This page follows a minibinder designed against the SPOR domain-containing protein from Ferrovum myxofaciens.

Target sequence: MNENIGESAASISVMLAILGVSESEYIRTQELAFAVLRENGTKCKFIRTAIERDPDDSNVYVQMGVFASSSKVIKMECELAVRLNDALCDWHADKLIFAFTPL

Starting binder sequence, the first baseline: MRKLRRELIRLFEEVVKERAAGKSGRESPRLEAFIKYLLKLLFYAIKRDREEDKEYVRAFAEALAEIIGDERVEKLMKKFIEEVLER

All structures and binding effects described here come from computation, not from measurement, and whether any of these designs really binds is unknown.

## Step 1: Y37L + D53K

Y37L, in the middle of the binder's helix 2, is tried with D53K, at the start of helix 3. The pair is predicted to be strongly harmful, so the baseline stays as it was. In the baseline, Y37 lies against the target's A81, L84, W91, A93 and I97, and its side chain hydrogen-bonds to the backbone of F98. L37 keeps only A81 and W91. The likely reason is that leucine has neither the aromatic ring nor the hydroxyl of tyrosine. Residue 53 only grazes the target's strand edge near P102 before and after, though the swap does reverse its charge.

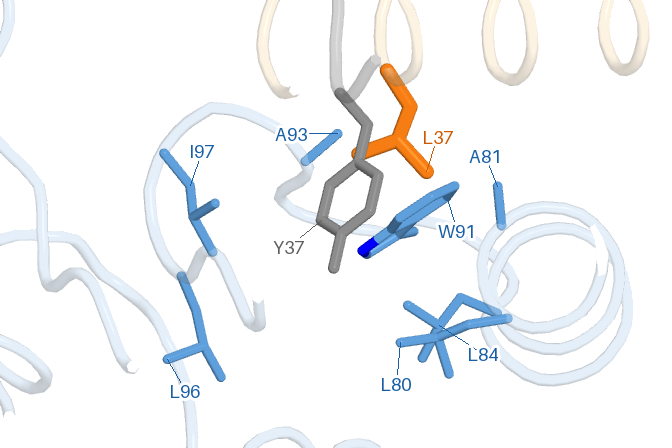
Close-up of Y37L, with the old side chain in gray, the new one in orange and the target's L80, A81, L84, W91, A93, L96 and I97 in blue. Dashes in these pictures mark polar contacts in a single prediction; a bond that most other predictions lack is treated as absent in the text.

## Step 2: F34L + K40Y

Both mutations, F34L and K40Y, sit on helix 2. Together they are inferior by the score, and neither is kept. L34 still rests on the target's A81 and V82, as F34 does. At position 40 the change is chemical: K40 forms a salt bridge with the target's D57, while Y40 offers it only a hydrogen bond, although it still reaches D94 and I97. Losing a positive charge beside two target acids, D57 and D94, probably costs something, but the pair cannot show how much each mutation contributes.

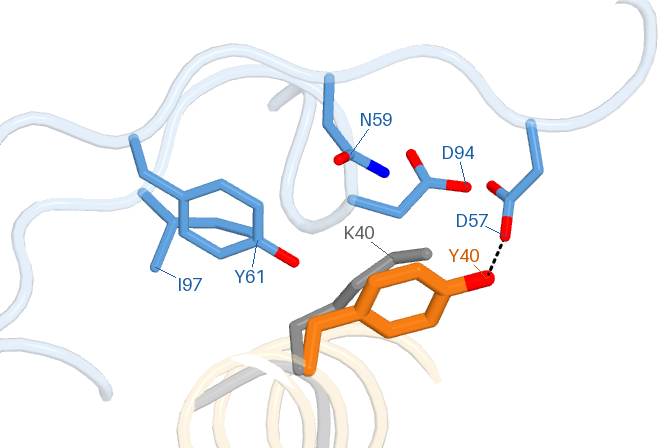
Close-up of K40Y, showing the target's D57, N59, Y61, D94 and I97.

## Step 3: L41R + K47R

L41R and K47R place two arginines on helix 2, and the combination is predicted to be harmful. The baseline does not change. L41 is a greasy contact for the target's E77, I97 and A99. R41 touches the same three and adds a salt bridge with E77 and a hydrogen bond to the backbone of F100. R47 keeps the salt bridge that K47 makes with E52 and adds one with D57. So the design scores lower despite more polar contacts. One plausible cost is burying a charged side chain where leucine sat; the binder's Y44 also loses its contacts with N59.

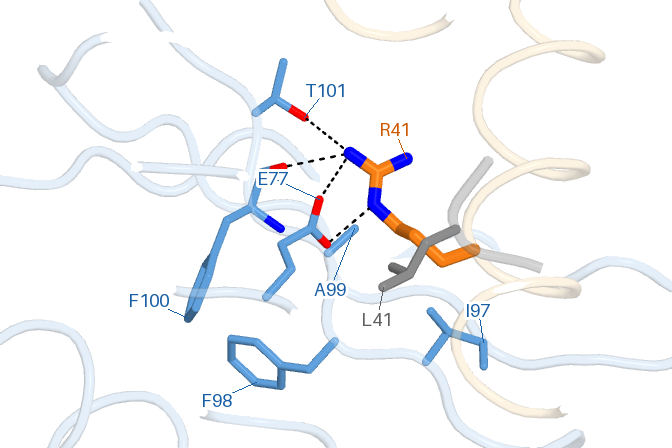
Close-up of L41R, showing the target's E77, I97, F98, A99, F100 and T101.

## Step 4: Y56R + I67L

Y56R, on the face of helix 3 that meets the target, is paired with I67L, further along that helix. The result is far inferior by the score, and the baseline holds. Y56 nestles among the target's S70, V73, I74 and P102, and its side chain hydrogen-bonds to the backbone of F100. R56 retains only I74 and gains a salt bridge with E77. That one ion pair presumably does not repay the lost aromatic packing. Residue 67 has little contact with the target in either form.

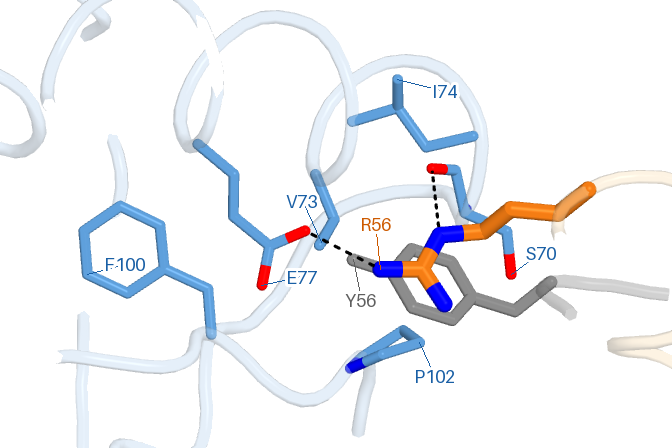
Close-up of Y56R, showing the target's S70, V73, I74, E77, F100 and P102.

## Step 5: R48V + F60T

R48V, near the end of helix 2, comes with F60T on helix 3. This pair is predicted to be strongly harmful and is dropped. The binder's R48 hydrogen-bonds to the target's Y61 and leans on T101; V48 merely brushes Q63 and T101. T60 still touches I74, as F60 does, but with a smaller, more polar side chain. Both positions give up reach or greasy surface, which may be why the design falls so far, though the two losses cannot be separated here.

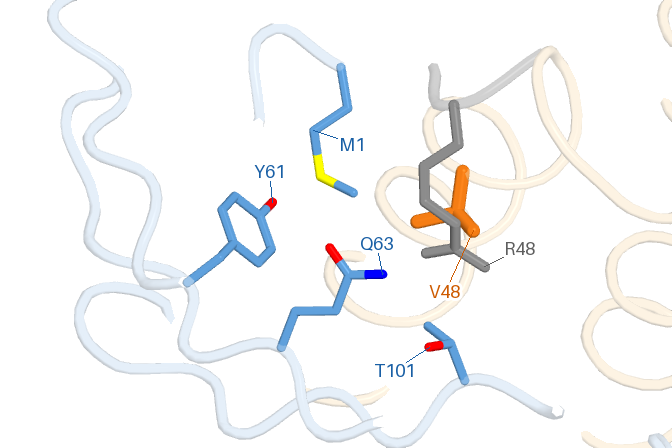
Close-up of R48V, showing the target's M1, Y61, Q63 and T101.

## Step 6: L38I + L41F

L38I and L41F reshape two neighboring greasy positions on helix 2. They are far inferior to the baseline by the score, so both leucines remain. In the baseline, L41 sits on the target's E77, I97 and A99, while L38 lies at the edge of E77 and A81. The variant's placement on the target is not predicted reliably, so its new contacts cannot be read. Since both changes keep the side chains greasy, shape is a likelier problem than polarity.

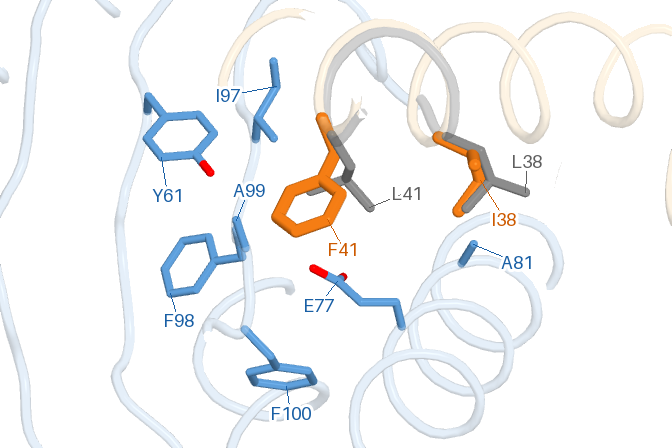
Close-up of L41F and L38I, showing the target's Y61, E77, A81, I97, F98, A99 and F100.

## Step 7: F34L + L38F

F34L and L38F in effect move a phenylalanine one turn along helix 2. The exchange is predicted to be harmful, and the baseline stands. L34 touches the target's A81, N85 and W91 but leaves V82. F38 makes firmer contact than L38 did, resting on C78 and A81. Elsewhere, Y56 loses its hydrogen bond to the backbone of F100. The added bulk at 38 evidently does not make up for the rest, perhaps because the aromatic ring is worth more at 34.

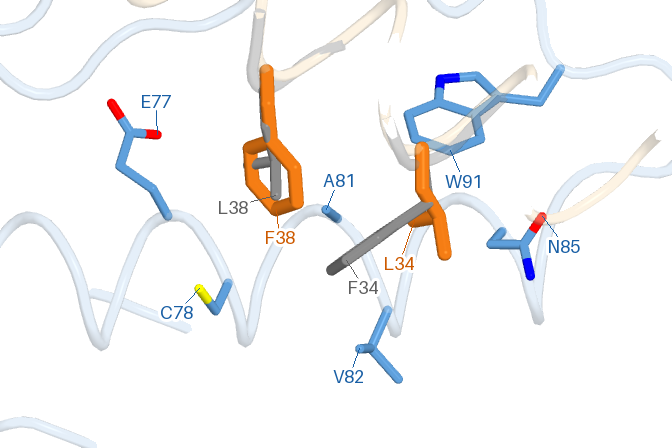
Close-up of F34L and L38F, showing the target's E77, C78, A81, V82, N85 and W91.

## Step 8: Y44F + F60M

Y44F, toward the end of helix 2, is joined by F60M on helix 3. Together they are superior by the score, and both are carried forward into a new baseline. Y44 hydrogen-bonds to the target's N59 and rests on N59 and Y61. F44 drops N59 and lies against Y61, Q63 and A99 instead. M60 keeps the contact with I74. A plausible reason is that a ring without a hydroxyl suits this more greasy setting, but the gain belongs to the pair. Some contacts are lost too, including the hydrogen bond from the binder's R48 to Y61.

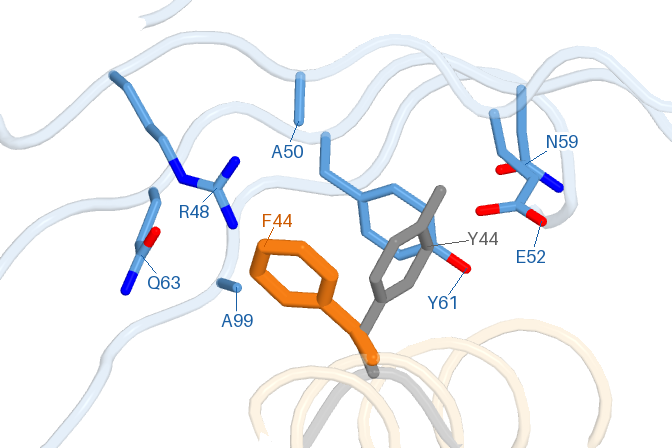
Close-up of Y44F, showing the target's R48, A50, E52, N59, Y61, Q63 and A99.

## Step 9: Y37F + D53E

Y37F removes just the hydroxyl from the helix 2 tyrosine, and D53E lengthens an acid at the start of helix 3. The new baseline is not improved: this pair is inferior by the score. F37 still lies against the target's A81, W91, A93 and I97, and picks up E77, but it loses L84 and the hydrogen bond to the backbone of F98. That missing bond is the simplest explanation, since the ring itself remains. Y56 also loses its hydrogen bond to E77, and residue 53 stays marginal.

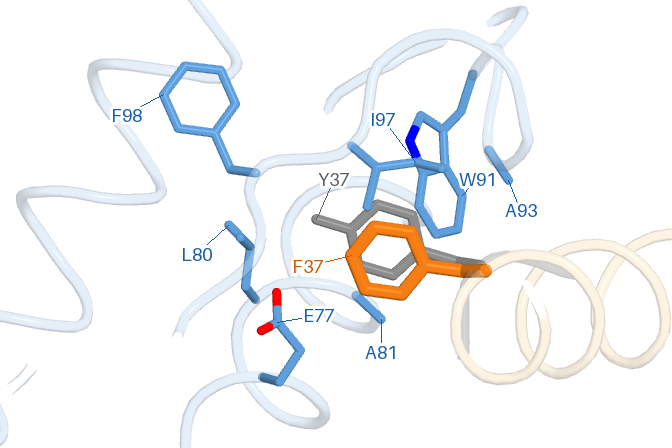
Close-up of Y37F, showing the target's E77, L80, A81, W91, A93, I97 and F98.

## Step 10: R2E + E86A

R2E lies in helix 1 and E86A in helix 4, both away from the target. The pair is predicted to be helpful, and both mutations join the baseline alongside F44 and M60. Neither residue touches the target before or after. The one contact gained is at K47, which now rests on E52 as well as pairing with its charge. The interface therefore does not explain the gain; an effect within the binder itself is possible, but nothing here shows it.

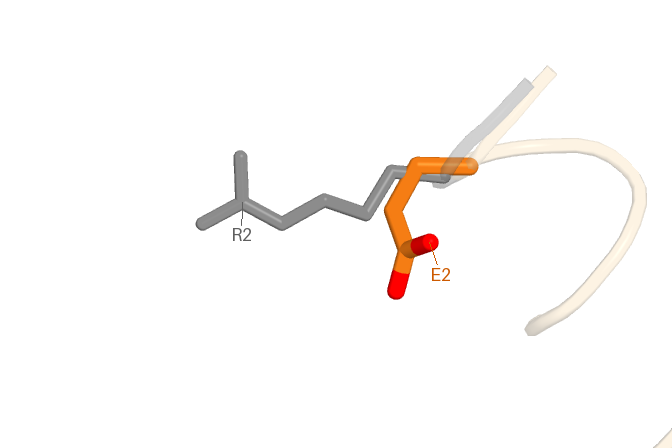
Close-up of R2E, where no target residue is close enough to be drawn.

## Step 11: R10A + A33D

R10A, on helix 1, has no target contact; A33D, near the start of helix 2, does. The combination is predicted to be harmful, so the baseline keeps R10 and A33. A33 is a small side chain set against the target's W91. D33 touches W91 and A93, and nearby R30 loses its salt bridge with D86 while forming new hydrogen bonds to N85 and to the backbones of L88 and C89. An acid is probably a poor neighbor for these greasy residues.

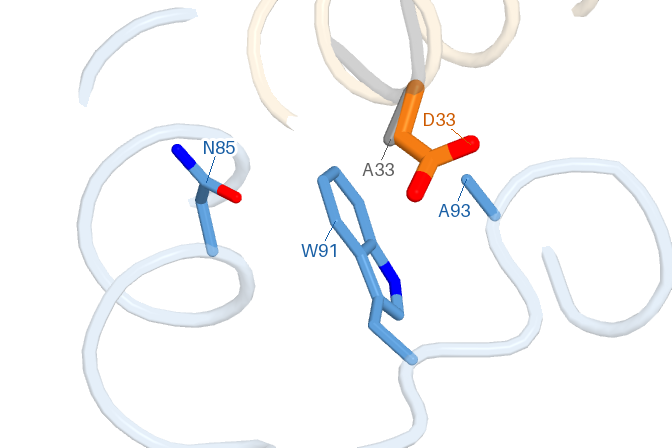
Close-up of A33D, showing the target's N85, W91 and A93.

## Step 12: F34H + L41Q

F34H and L41Q make two greasy helix 2 positions polar. The outcome is far inferior by the score, and the baseline is unchanged. F34 covers the target's C78, A81 and V82; H34 keeps A81 and V82 only. Q41 holds on to E77 and I97, loses A99, and gains a hydrogen bond to the backbone of F98. As with R41 earlier, a new polar bond comes with a lower score. The likely cost is greasy contact replaced by polar side chains, shared between the two sites in unknown proportion.

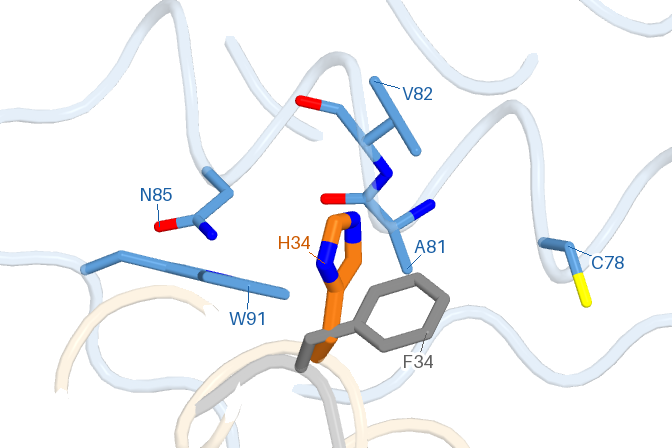
Close-up of F34H, showing the target's C78, A81, V82, N85 and W91.

## Step 13: Y37F + E55Y

Y37F returns with a different partner, E55Y on helix 3. The pair is predicted to be strongly harmful and is not kept. Y37 holds the target's A81, L84, W91, A93 and I97 and bonds to the backbone of F98, while E55 sits against S70. The variant has no dependable predicted placement, so its contacts say nothing firm. Phenylalanine cannot make tyrosine's hydrogen bond, which probably hurts again, but the bulky ring at 55 may contribute as well.

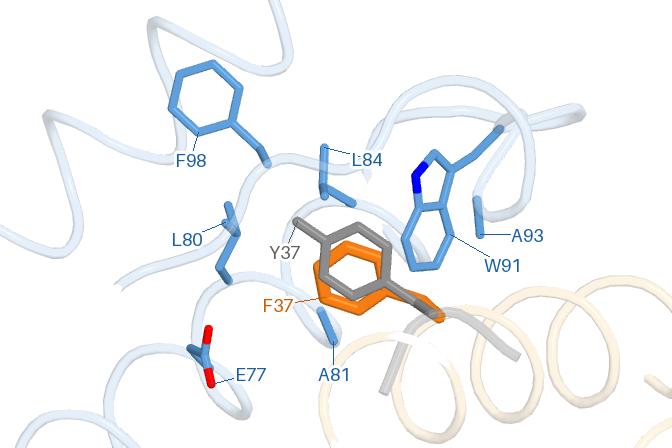
Close-up of Y37F, showing the target's E77, L80, A81, L84, W91, A93 and F98.

## Step 14: F34L + Y56F

F34L on helix 2 is combined with Y56F on helix 3. They are inferior by the score, and the baseline remains. L34 has only a light touch on the target's A81 and W91, far less than F34's grip on C78, A81 and V82. F56 still rests on S70, V73, I74 and P102 but loses tyrosine's hydrogen bond to E77. Less greasy surface at one site and a missing hydroxyl at the other both fit the result.

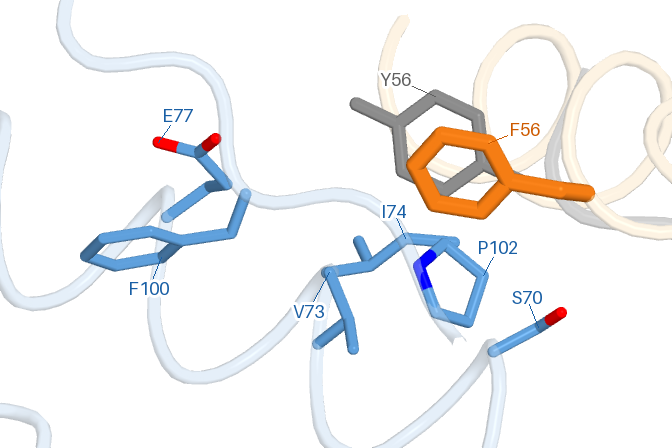
Close-up of Y56F, showing the target's S70, V73, I74, E77, F100 and P102.

## Step 15: F34L + I35F

F34L is now tried with its neighbor I35F, which points away from the target. The pair is predicted to be harmful, leaving the baseline in place. L34 keeps only A81 out of the target's C78, A81 and V82, as expected of a smaller side chain without a ring. F35 makes no target contact, so any effect it has must arise indirectly. Y56 also loses its hydrogen bonds to S70 and E77.

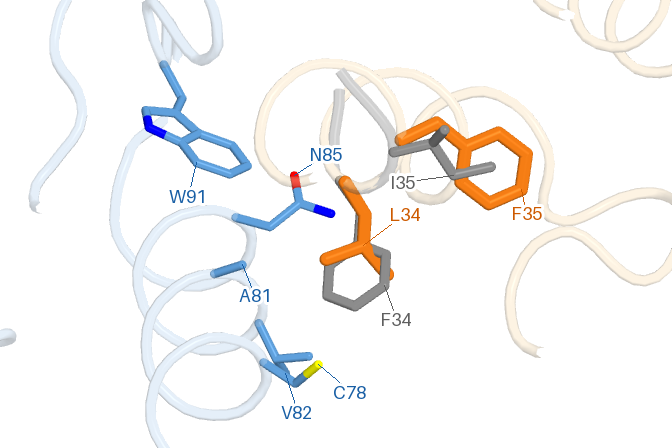
Close-up of F34L and I35F, showing the target's C78, A81, V82, N85 and W91.

## Step 16: K47D + Y56F

K47D, on helix 2, reverses a charge, while Y56F removes a hydroxyl on helix 3. Together they are far inferior by the score, and neither enters the baseline. K47 forms a salt bridge with the target's E52; D47 makes no lasting contact, as expected when an acid faces an acid. F56 keeps its greasy neighbors V73, I74 and P102 but again loses the bond to E77. The charge reversal is a reasonable suspect for much of the drop, though not an isolated one.

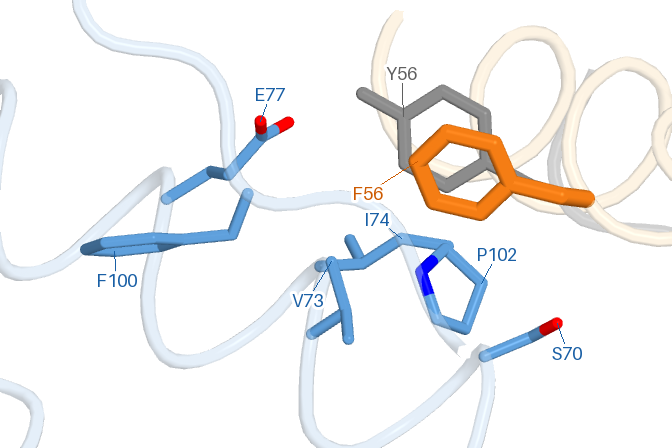
Close-up of Y56F, showing the target's S70, V73, I74, E77, F100 and P102.

## Step 17: Y37A + R48K

Y37A cuts the central helix 2 tyrosine down to a methyl group, and R48K swaps one positive side chain for another. This is predicted to be strongly harmful, and the baseline stays. Y37 fills the space by A81, L84, W91, A93 and I97 on the target; alanine is far too small to do so, the probable reason for the loss. The variant's position on the target is not reliably predicted. In this baseline, the binder's R48 has only slight contact with Q63 and T101.

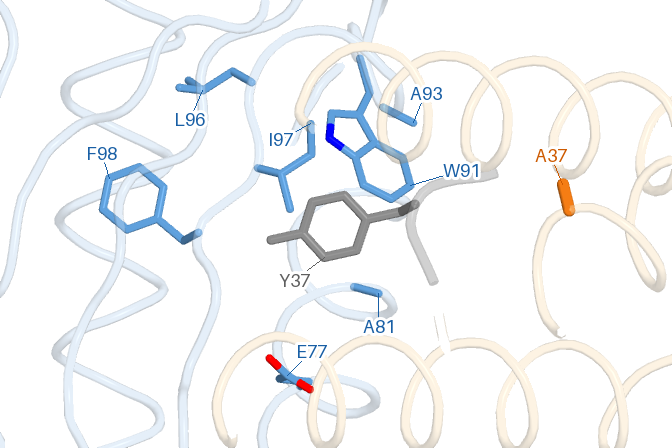
Close-up of Y37A, with the variant laid onto the earlier design's pose and the target's E77, A81, W91, A93, L96, I97 and F98 shown.

## Step 18: L38I + D53N

L38I, on helix 2, is paired with D53N at the start of helix 3. The pair is far inferior by the score, and the baseline is retained. L38 rests on the target's C78, whereas I38 just skims C78 and A81. Isoleucine is as greasy as leucine but branches differently, so shape may matter here. N53 has only slight contact with T101 and P102. These small changes do not fully explain so large a drop; R30's salt bridge with D86 and E55's contact with S70 also disappear.

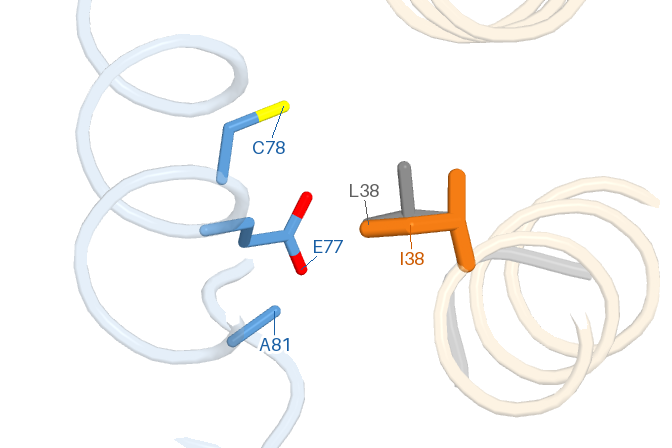
Close-up of L38I, showing the target's E77, C78 and A81.

## Step 19: F34Y + R50K

F34Y, on helix 2, comes with R50K, in the loop before helix 3. The pair is predicted to be harmless: it scores about the same as the baseline, which is kept. Y34 still lies on the target's A81 and V82, though it leaves C78. Residue 50 does not meet the target in either form, and its positive charge is preserved. Tyrosine keeps the aromatic ring that leucine and histidine variants lacked or replaced, which may be why position 34 accepts it.

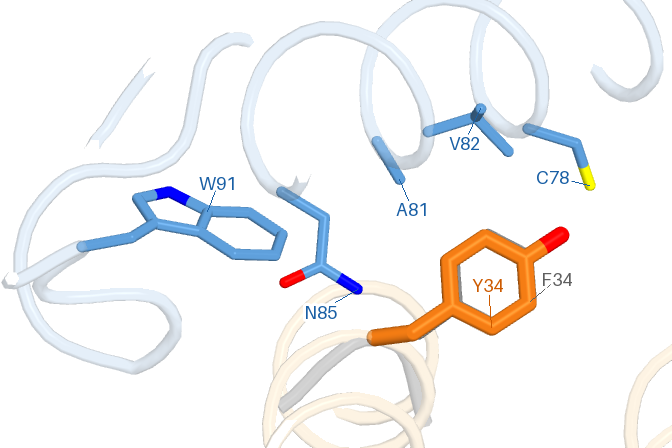
Close-up of F34Y, showing the target's C78, A81, V82, N85 and W91.

## The final design

The best design carries Y44F + F60M + R2E + E86A and is superior to the starting design by the score, with a confidently predicted interface.

Final binder sequence: MEKLRRELIRLFEEVVKERAAGKSGRESPRLEAFIKYLLKLLFFAIKRDREEDKEYVRAMAEALAEIIGDERVEKLMKKFIEEVLAR

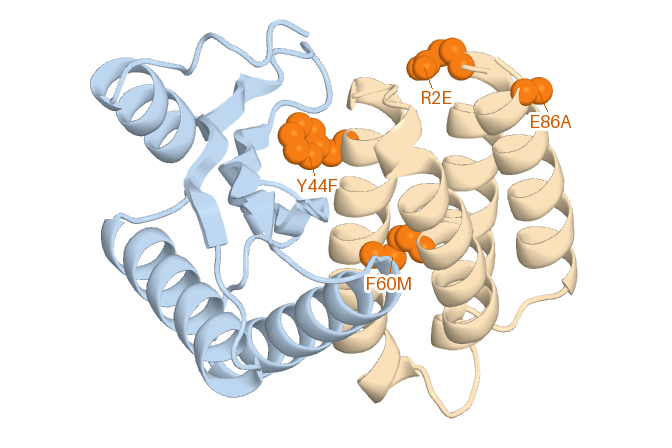
The whole final complex, with the target in pale blue, the binder in pale orange and the side chains that differ from the start as orange spheres.

## What this target wants from a binder

The predictions favor a greasy, partly aromatic helix 2 face, supported by helix 3 and edged with positive charge. Most lessons rest on paired mutations, so they are guides rather than proofs.

Position 37 is the clearest: keep tyrosine. Leucine, phenylalanine and alanine all score lower there, which fits a need for both the ring among A81, W91, A93 and I97 and the hydroxyl's bond to F98. Position 34 favors a six-membered aromatic ring over C78, A81 and V82; tyrosine is tolerated, while every pair containing leucine or histidine scores lower. Leucine is the best choice tried at 41 and 38. Arginine, glutamine and phenylalanine do worse at 41, as do isoleucine and phenylalanine at 38.

On helix 3, tyrosine at 56 suits the groove formed by V73, I74 and P102, with E77 within hydrogen-bonding reach. Phenylalanine at 44 and methionine at 60 arrive together in an improved design, so their separate worth is unknown.

Around the edge, the target's acids call for positive partners: K40 for D57, K47 for E52 and R30 for D86. Avoid placing an acid at 47 or at 33, beside W91. Avoid, too, trading greasy contact at 41 or 56 for a new polar bond, since the variants that do so score lower. Finally, R2E + E86A is a reminder that mutations away from the interface can shift the prediction for reasons the contacts do not reveal.